User: An aspartate sits at the start of a strand in this target, a methyltransferase type 11 domain-containing protein from Actinomycetes, possibly just one domain of it. How does a 76-residue minibinder meet that site?

Target: MDLRLPYEDNSFDLVISDQVFEHVLDQVTAFSELYRITKPGGHGLHFIPARYMPIEGHIAIPFGGVMQHRWWYKLWASAGVCNEGQKQRECSSDEIADEDAYFAVEATRYVPTSCYRVVWNRIGFEYRFVEEEFLRGHERPLMRNLGRVGLPIIWLYRTFRSRVVYLHKPGP

Starting binder: MRKWTEERKKKVEEGIKEGVEELKKEEGLSDEEAEKFRNKLIAIVRNPDQRIFLFDPVKLSKSMLKKILKLMNEII

The predicted pose of the binder on its target:
């Protein structure tokens, strides 16, 4: 991934990203670039899939992003679980397991939340997780109600569904 | 992931327009500032492959950031 963005230093007041950083190998360089292009006092809002997300988007297998083992992929592939492209190509269970293992290694990384905190602290971003605010404004009533329950539900959401982080670049 | 029906896209765009008008009133944005912000949010709906969104000169308060979070619920 080319991590040098074609923008000048201190150009933007707000940077929003959706499902970007699970595809980034070098988190320090990527967030350093966001820090560089963000104005002092500027803001970031980043939507990052949870480390333990039970349904991975392009690997159809339950916990496919966390249980990155061929035997796990083979188990579910033998039960007929595969993505639409694999179904259309009529892939065997061995072909499905090999493809899913490849995607897990090469295409997507579900980084621990503690690693993101280390990265943001190292670069100089101030950060705050805002899943509660995000859920309380959710379009679906069930999700709004979950956001009102408090820390146990917020922890479950952050751990198994999505991380929503607000970043702030300190002023001069 | 943002592969929506045309009906869903239209609903989300109307929600963005209403939300930005509310922000404009509450934060004192000029017509130009509000239009620019609205157009960038609408571009998110119309460009489903775009994942990074960059906003230049926008005056942001904590109240505005909370409303942006609410709008992003409808977008993502």

Advisor: The aspartate is the target's Asp13. The binder's strand pairs with the target backbone from there to Asp18, while its third helix lies against the target's Leu45, Phe47 and Phe134. All structures and binding effects here are computed by a model, not measured. Each variant is compared with the reference, the best design so far.

User: If the binder carried Ile52Val, would it bind more strongly?

Advisor: No, predicted binding stays about the same. In the binder's strand, Ile52 rests against the target's Val20. The shorter valine only grazes that residue and Val15, Ile16 and Ser17, and the binder's Leu60 loses touch with the target's Leu14. Trimming one carbon seems tolerable, but the reference is unchanged.

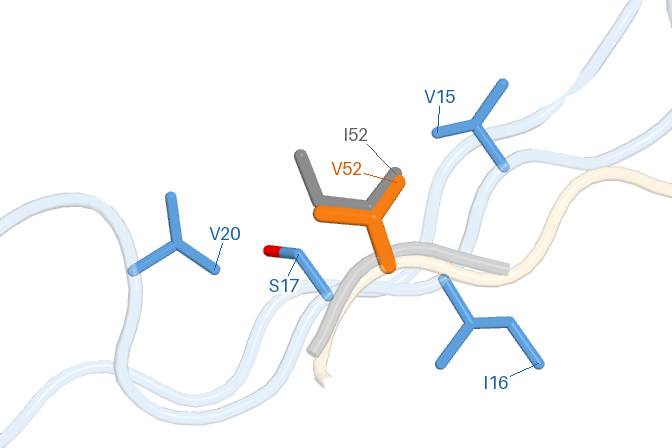
Ile52Val beside the target's Val15, Ile16, Ser17 and Val20, with the old side chain gray, the new one orange and target residues blue. Here and below, any dashes link polar atoms that lie close in one sampled model; some don't hold up in repeat predictions, and the text doesn't count them.

User: If Leu60His were made, would binding suffer?

Advisor: Yes, predicted binding suffers badly. Leu60, in the loop after the binder's strand, nestles against the target's Leu14 and His43. With histidine, the model finds no reliable placement for the binder. A polar ring is probably a poor substitute for leucine's oily surface.

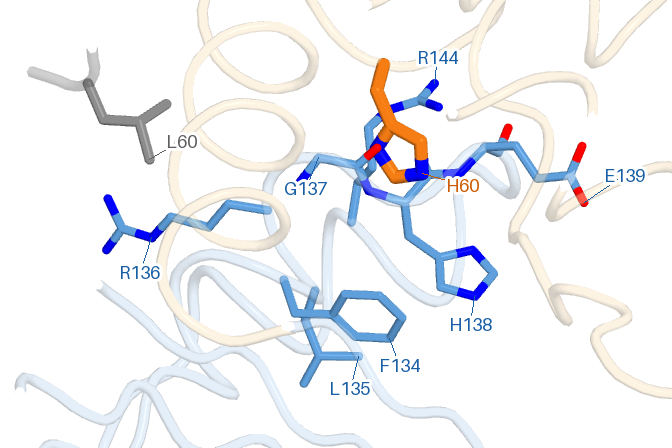
Leu60His laid onto the reference pose, with target residues Phe134 through Glu139 and Arg144.

User: Do Arg51Tyr and Met72Phe together strengthen the binder's hold?

Advisor: No, it is predicted to get much weaker. Arg51, just before the binder's strand, makes a backbone hydrogen bond with the target's Asp18. Met72, in the third helix, lies against the target's Ile16 and Phe47. Both flexible side chains become rigid rings, but with no dependable pose, neither mutation can be singled out.

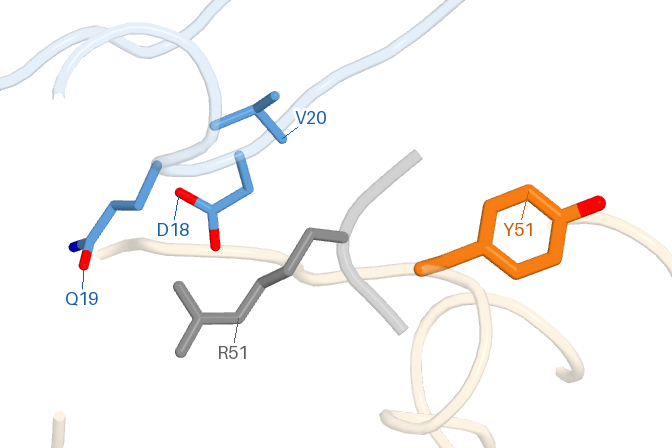
Arg51Tyr laid onto the reference pose, near the target's Asp18, Gln19 and Val20.

User: Is the binder improved by Phe55Val?

Advisor: It appears not; predicted binding worsens sharply. Phe55 anchors its end of the binder's strand, bonding through its backbone to the target's Asp13 and Leu14 while its ring covers Leu14 and Ile16. The valine variant's placement is uncertain. Valine suits strands, but is probably too small to cover that patch.

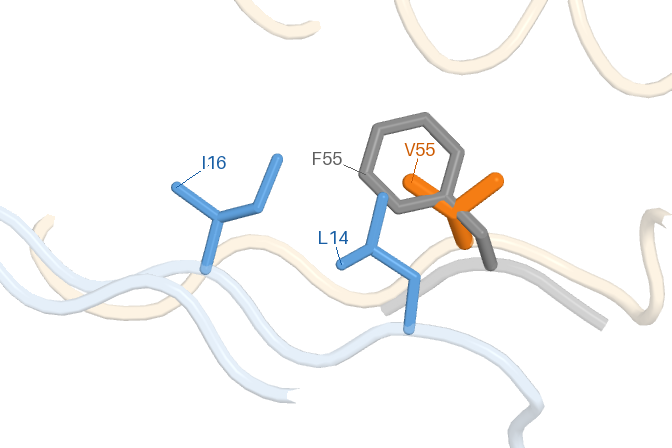
Phe55Val beside the target's Leu14 and Ile16.

User: With Arg8Asn and Phe55Trp, would binding get stronger?

Advisor: No, it is expected to weaken greatly, and no clear pose emerges. Asparagine cannot keep the salt bridge from Arg8, in the binder's first helix, to the target's Glu139. Tryptophan may be too bulky for the space over the target's Leu14 and Ile16. Either could be responsible.

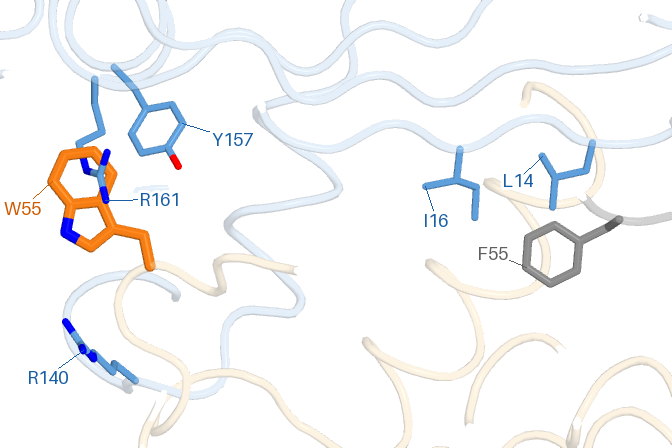
Phe55Trp laid onto the reference pose, with the target's Leu14, Ile16, Arg140, Tyr157 and Arg161.

User: Would Arg2Glu with Ile52Ala hurt binding?

Advisor: Yes, severely, in a prediction that leaves the binder's position unresolved. The binder's Arg2 has no steady target contact, while alanine removes most of the side chain that meets the target's Val20. That may be more trimming than position 52 tolerates, though the charge reversal could also matter.

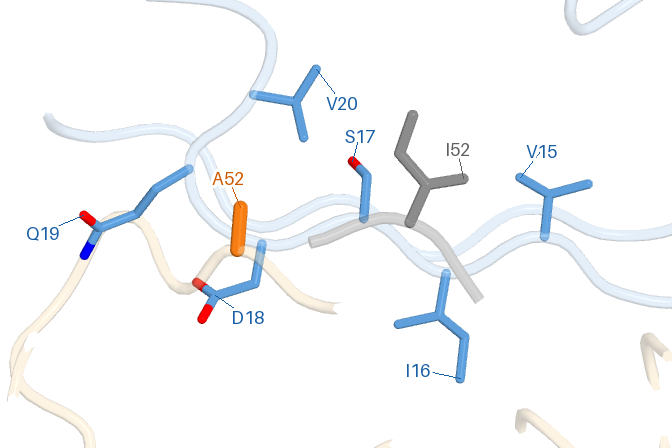
Ile52Ala laid onto the reference pose, along the target's Val15 through Val20.

User: Does Phe53Ile tighten the hold?

Advisor: No, modelled binding gets weaker. Phe53, midway along the binder's strand, meets the target's Ile16 through both backbone hydrogen bonding and side-chain packing. The isoleucine variant cannot be placed reliably. Since both residues are hydrophobic, the ring's size or flat shape likely matters.

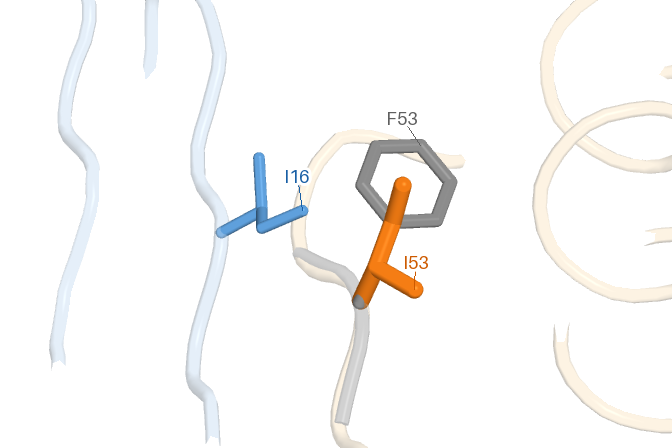
Phe53Ile beside the target's Ile16.

User: Is Phe55Met an improvement?

Advisor: It appears not; predicted binding falls steeply, without a trustworthy pose. Methionine is longer than valine and more pliable than tryptophan, yet fares similarly. The target's Leu14 and Ile16 seem to favor the particular shape of phenylalanine.

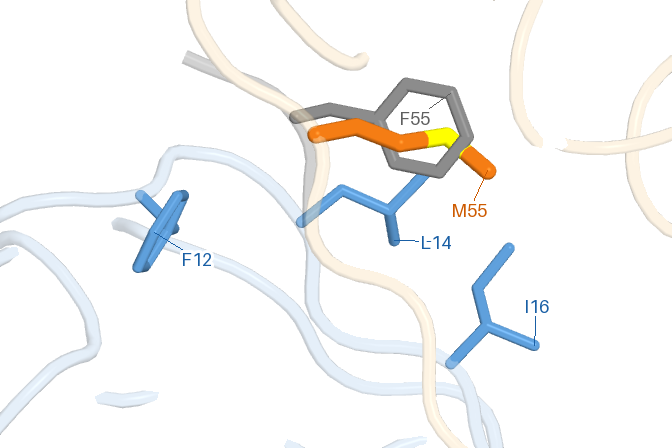
Phe55Met with the target's Phe12, Leu14 and Ile16.

User: If the binder carried Met72Ile, would binding get stronger?

Advisor: No, it is predicted to weaken instead, and the pose becomes uncertain. The binder's unbranched Met72 reaches from its helix to the target's Ile16 and Phe47. Isoleucine branches close to the backbone, so it may lack that reach and sit less comfortably in a helix.

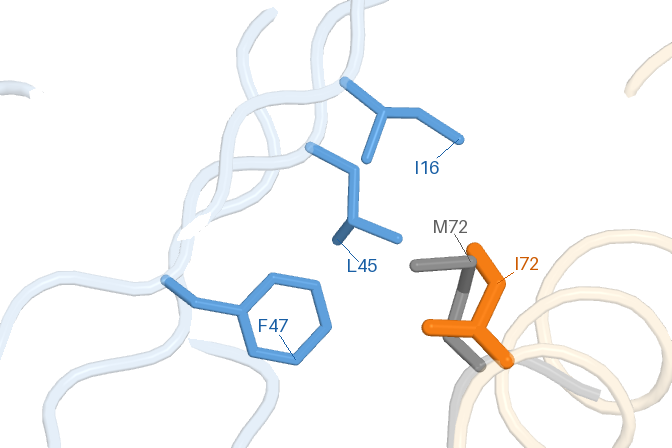
Met72Ile among the target's Ile16, Leu45 and Phe47.

User: If Pro57Asn were made, would binding suffer?

Advisor: No, predicted binding actually improves greatly, and this variant becomes the reference. Pro57, in the loop following the binder's strand, only brushes the target's Asp13. Asn57 hydrogen-bonds to it through the backbone. Proline has no backbone NH to donate, so supplying one plausibly explains the gain.

Elsewhere, the binder's Leu69 reaches the target's Phe47, and its Lys70 meets Gly137. The gain comes even though the binder's Arg8 loses its salt bridge to the target's Glu139, and the binder's Glu74 approaches that like charge.

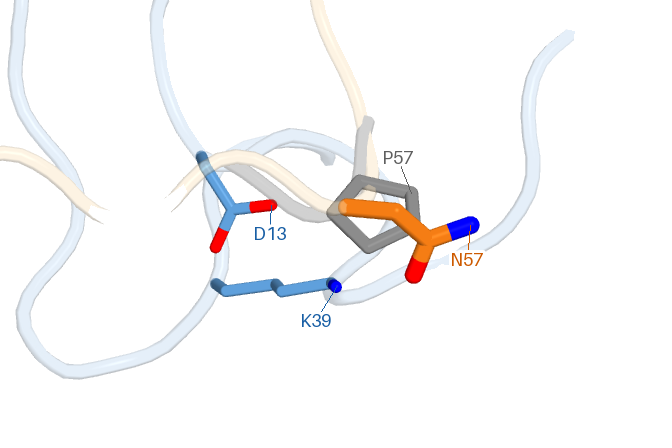
Pro57Asn near the target's Asp13 and Lys39.

User: Does Asp56Leu strengthen the hold of this reference?

Advisor: No, computed binding gets weaker. The binder's Asp56 skims the target's Ser11, Phe12 and Asp13. Leucine settles against Phe12, and the binder's Leu60 picks up the target's Tyr166. However, Leu60 leaves the target's Leu14, the binder's Val58 loses its backbone bond to Asp13, and its Arg51 stops leaning on Asp18. The added packing seems to come at the loop's expense.

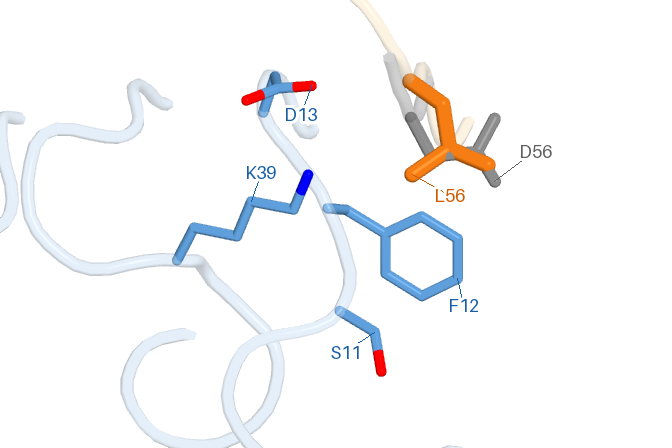
Asp56Leu with the target's Ser11, Phe12, Asp13 and Lys39.

User: Is the binder improved by Leu60Gln?

Advisor: It appears not; predicted binding is far worse. The binder's Leu60 now touches the target's Asp13, Leu14 and His43. Glutamine keeps Asp13 and His43, even hydrogen-bonding to the aspartate, but gives up Leu14. The binder's Leu69 also slips off the target's Phe47. A polar bond apparently cannot repay the lost hydrophobic contact.

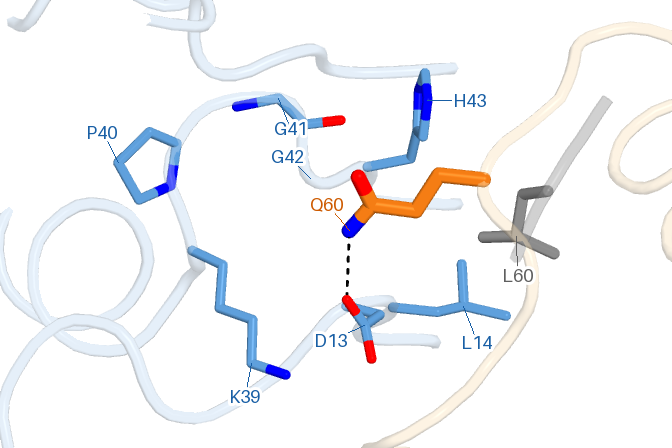
Leu60Gln with the target's Asp13, Leu14 and Lys39 through His43.

User: If the binder carried both Asp56Glu and Leu60Gln, would it bind more strongly?

Advisor: No, it is predicted to weaken. The longer Glu56 reaches the target's Phe12, but Gln60 again misses the target's Leu14, and the binder's Leu69 again loses Phe47. The drop is smaller than with Leu60Gln alone, so glutamate may compensate a little. Its effect on its own is unknown.

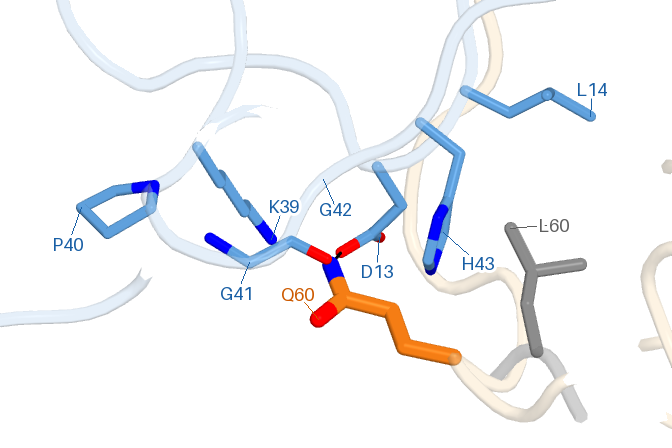
Leu60Gln in the double variant, with the target's Asp13, Leu14 and Lys39 through His43.

User: Would binding suffer with Phe37Trp?

Advisor: No, it holds steady in the prediction. Phe37, in the binder's second helix, only just reaches the target's Leu14, while the larger tryptophan rests firmly against it. The binder's Arg8 regains the target's Glu139, and its Asn73 meets Gly137. These contacts do not explain the flat result, and the mutation is not kept.

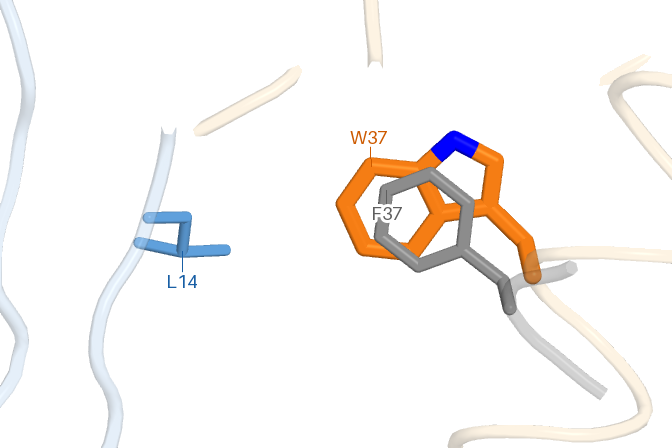
Phe37Trp beside the target's Leu14.

User: Do Leu60Thr and Met72Arg strengthen the hold?

Advisor: No, predicted binding gets much weaker, with no settled pose. Threonine puts a short polar group where leucine meets the target's Leu14, and arginine brings a charge toward the target's hydrophobic Ile16 and Phe47. Both look like mismatches, but their effects cannot be separated.

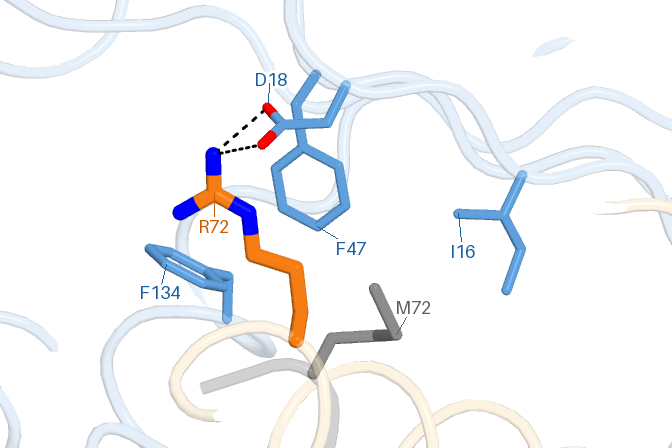
Met72Arg with the target's Ile16, Asp18, Phe47 and Phe134.

User: Is the binder improved by Val58Ile with Lys70Gln?

Advisor: It appears so; predicted binding improves, making this the reference. In the binder's loop, Ile58 keeps valine's backbone bond and packing with the target's Asp13. In the third helix, Gln70 sits more loosely by the target's Gly137 than lysine does.

The binder's Arg2 switches its salt bridge from the target's Asp18 to Glu139, which its Arg8 also engages, and its Ile68 gains the target's Leu45. Meanwhile, the binder's Arg51 and Leu65 lose packing with the target's Asp18 and Tyr166, respectively. A shift in fit may be what helps, and neither mutation can take the credit alone.

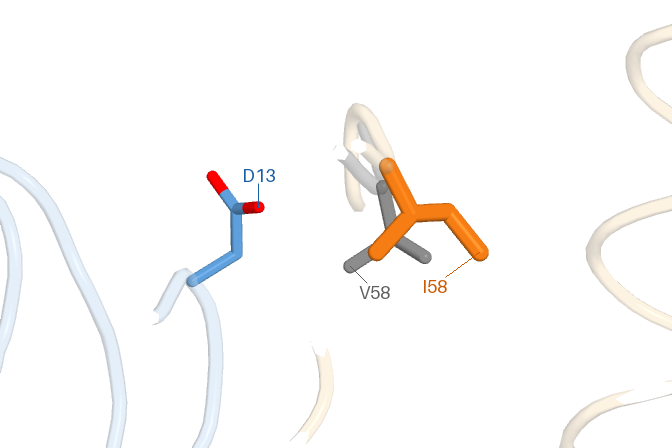
Val58Ile beside the target's Asp13.

User: If the binder carried Ile58Lys, would binding get stronger?

Advisor: No, it is expected to weaken instead. Despite its opposite charge, lysine makes only glancing contact with the target's Asp13 and loses isoleucine's backbone bond. The binder's Asp56 leaves the target's Phe12, and its Leu69 replaces Ile68 against the target's Leu45. A branched hydrophobic residue may hold this loop in shape better.

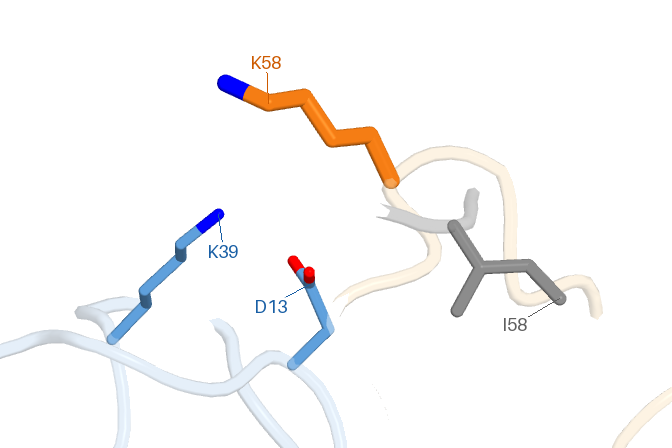
Ile58Lys near the target's Asp13 and Lys39.

User: Which design comes out best overall?

Advisor: The one carrying Pro57Asn, Val58Ile and Lys70Gln. It is predicted to bind far better than the start, with a confidently modelled interface.

Final binder: MRKWTEERKKKVEEGIKEGVEELKKEEGLSDEEAEKFRNKLIAIVRNPDQRIFLFDNIKLSKSMLKKILQLMNEII

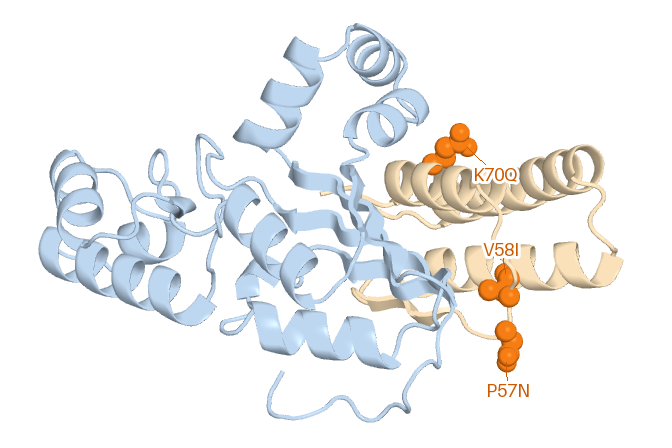
The final complex, with the target pale blue, the binder pale orange and the side chains that differ from the start as orange spheres.

User: What does this target want from a binder?

Advisor: The predictions favor a strand paired with the target's Asp13 to Asp18 stretch, with binder phenylalanines at 53 and 55 covering the target's Ile16 and Leu14. Binder position 52 accepts isoleucine or valine beside the target's Val20, and Leu54 sits against the target's Tyr7, Phe12 and Val15.

In the following loop, they favor backbone hydrogen bonds to the target's Asp13, from asparagine at binder position 57 and a branched hydrophobic residue at 58, with leucine at 60 reaching the target's Leu14. From the third helix, the flexible Met72 meets the target's Ile16 and Phe47, with Leu69 alongside on Phe47 and Phe134. Binder arginines pair with the target's Glu139, though those salt bridges do not consistently track the outcome.

The predictions argue against proline at binder position 57, leucine at 56, lysine at 58, polar residues at 60, isoleucine at 72, and replacing either phenylalanine in the strand. A new side-chain contact seems worth little if it disturbs the backbone bonds or the hydrophobic packing around them.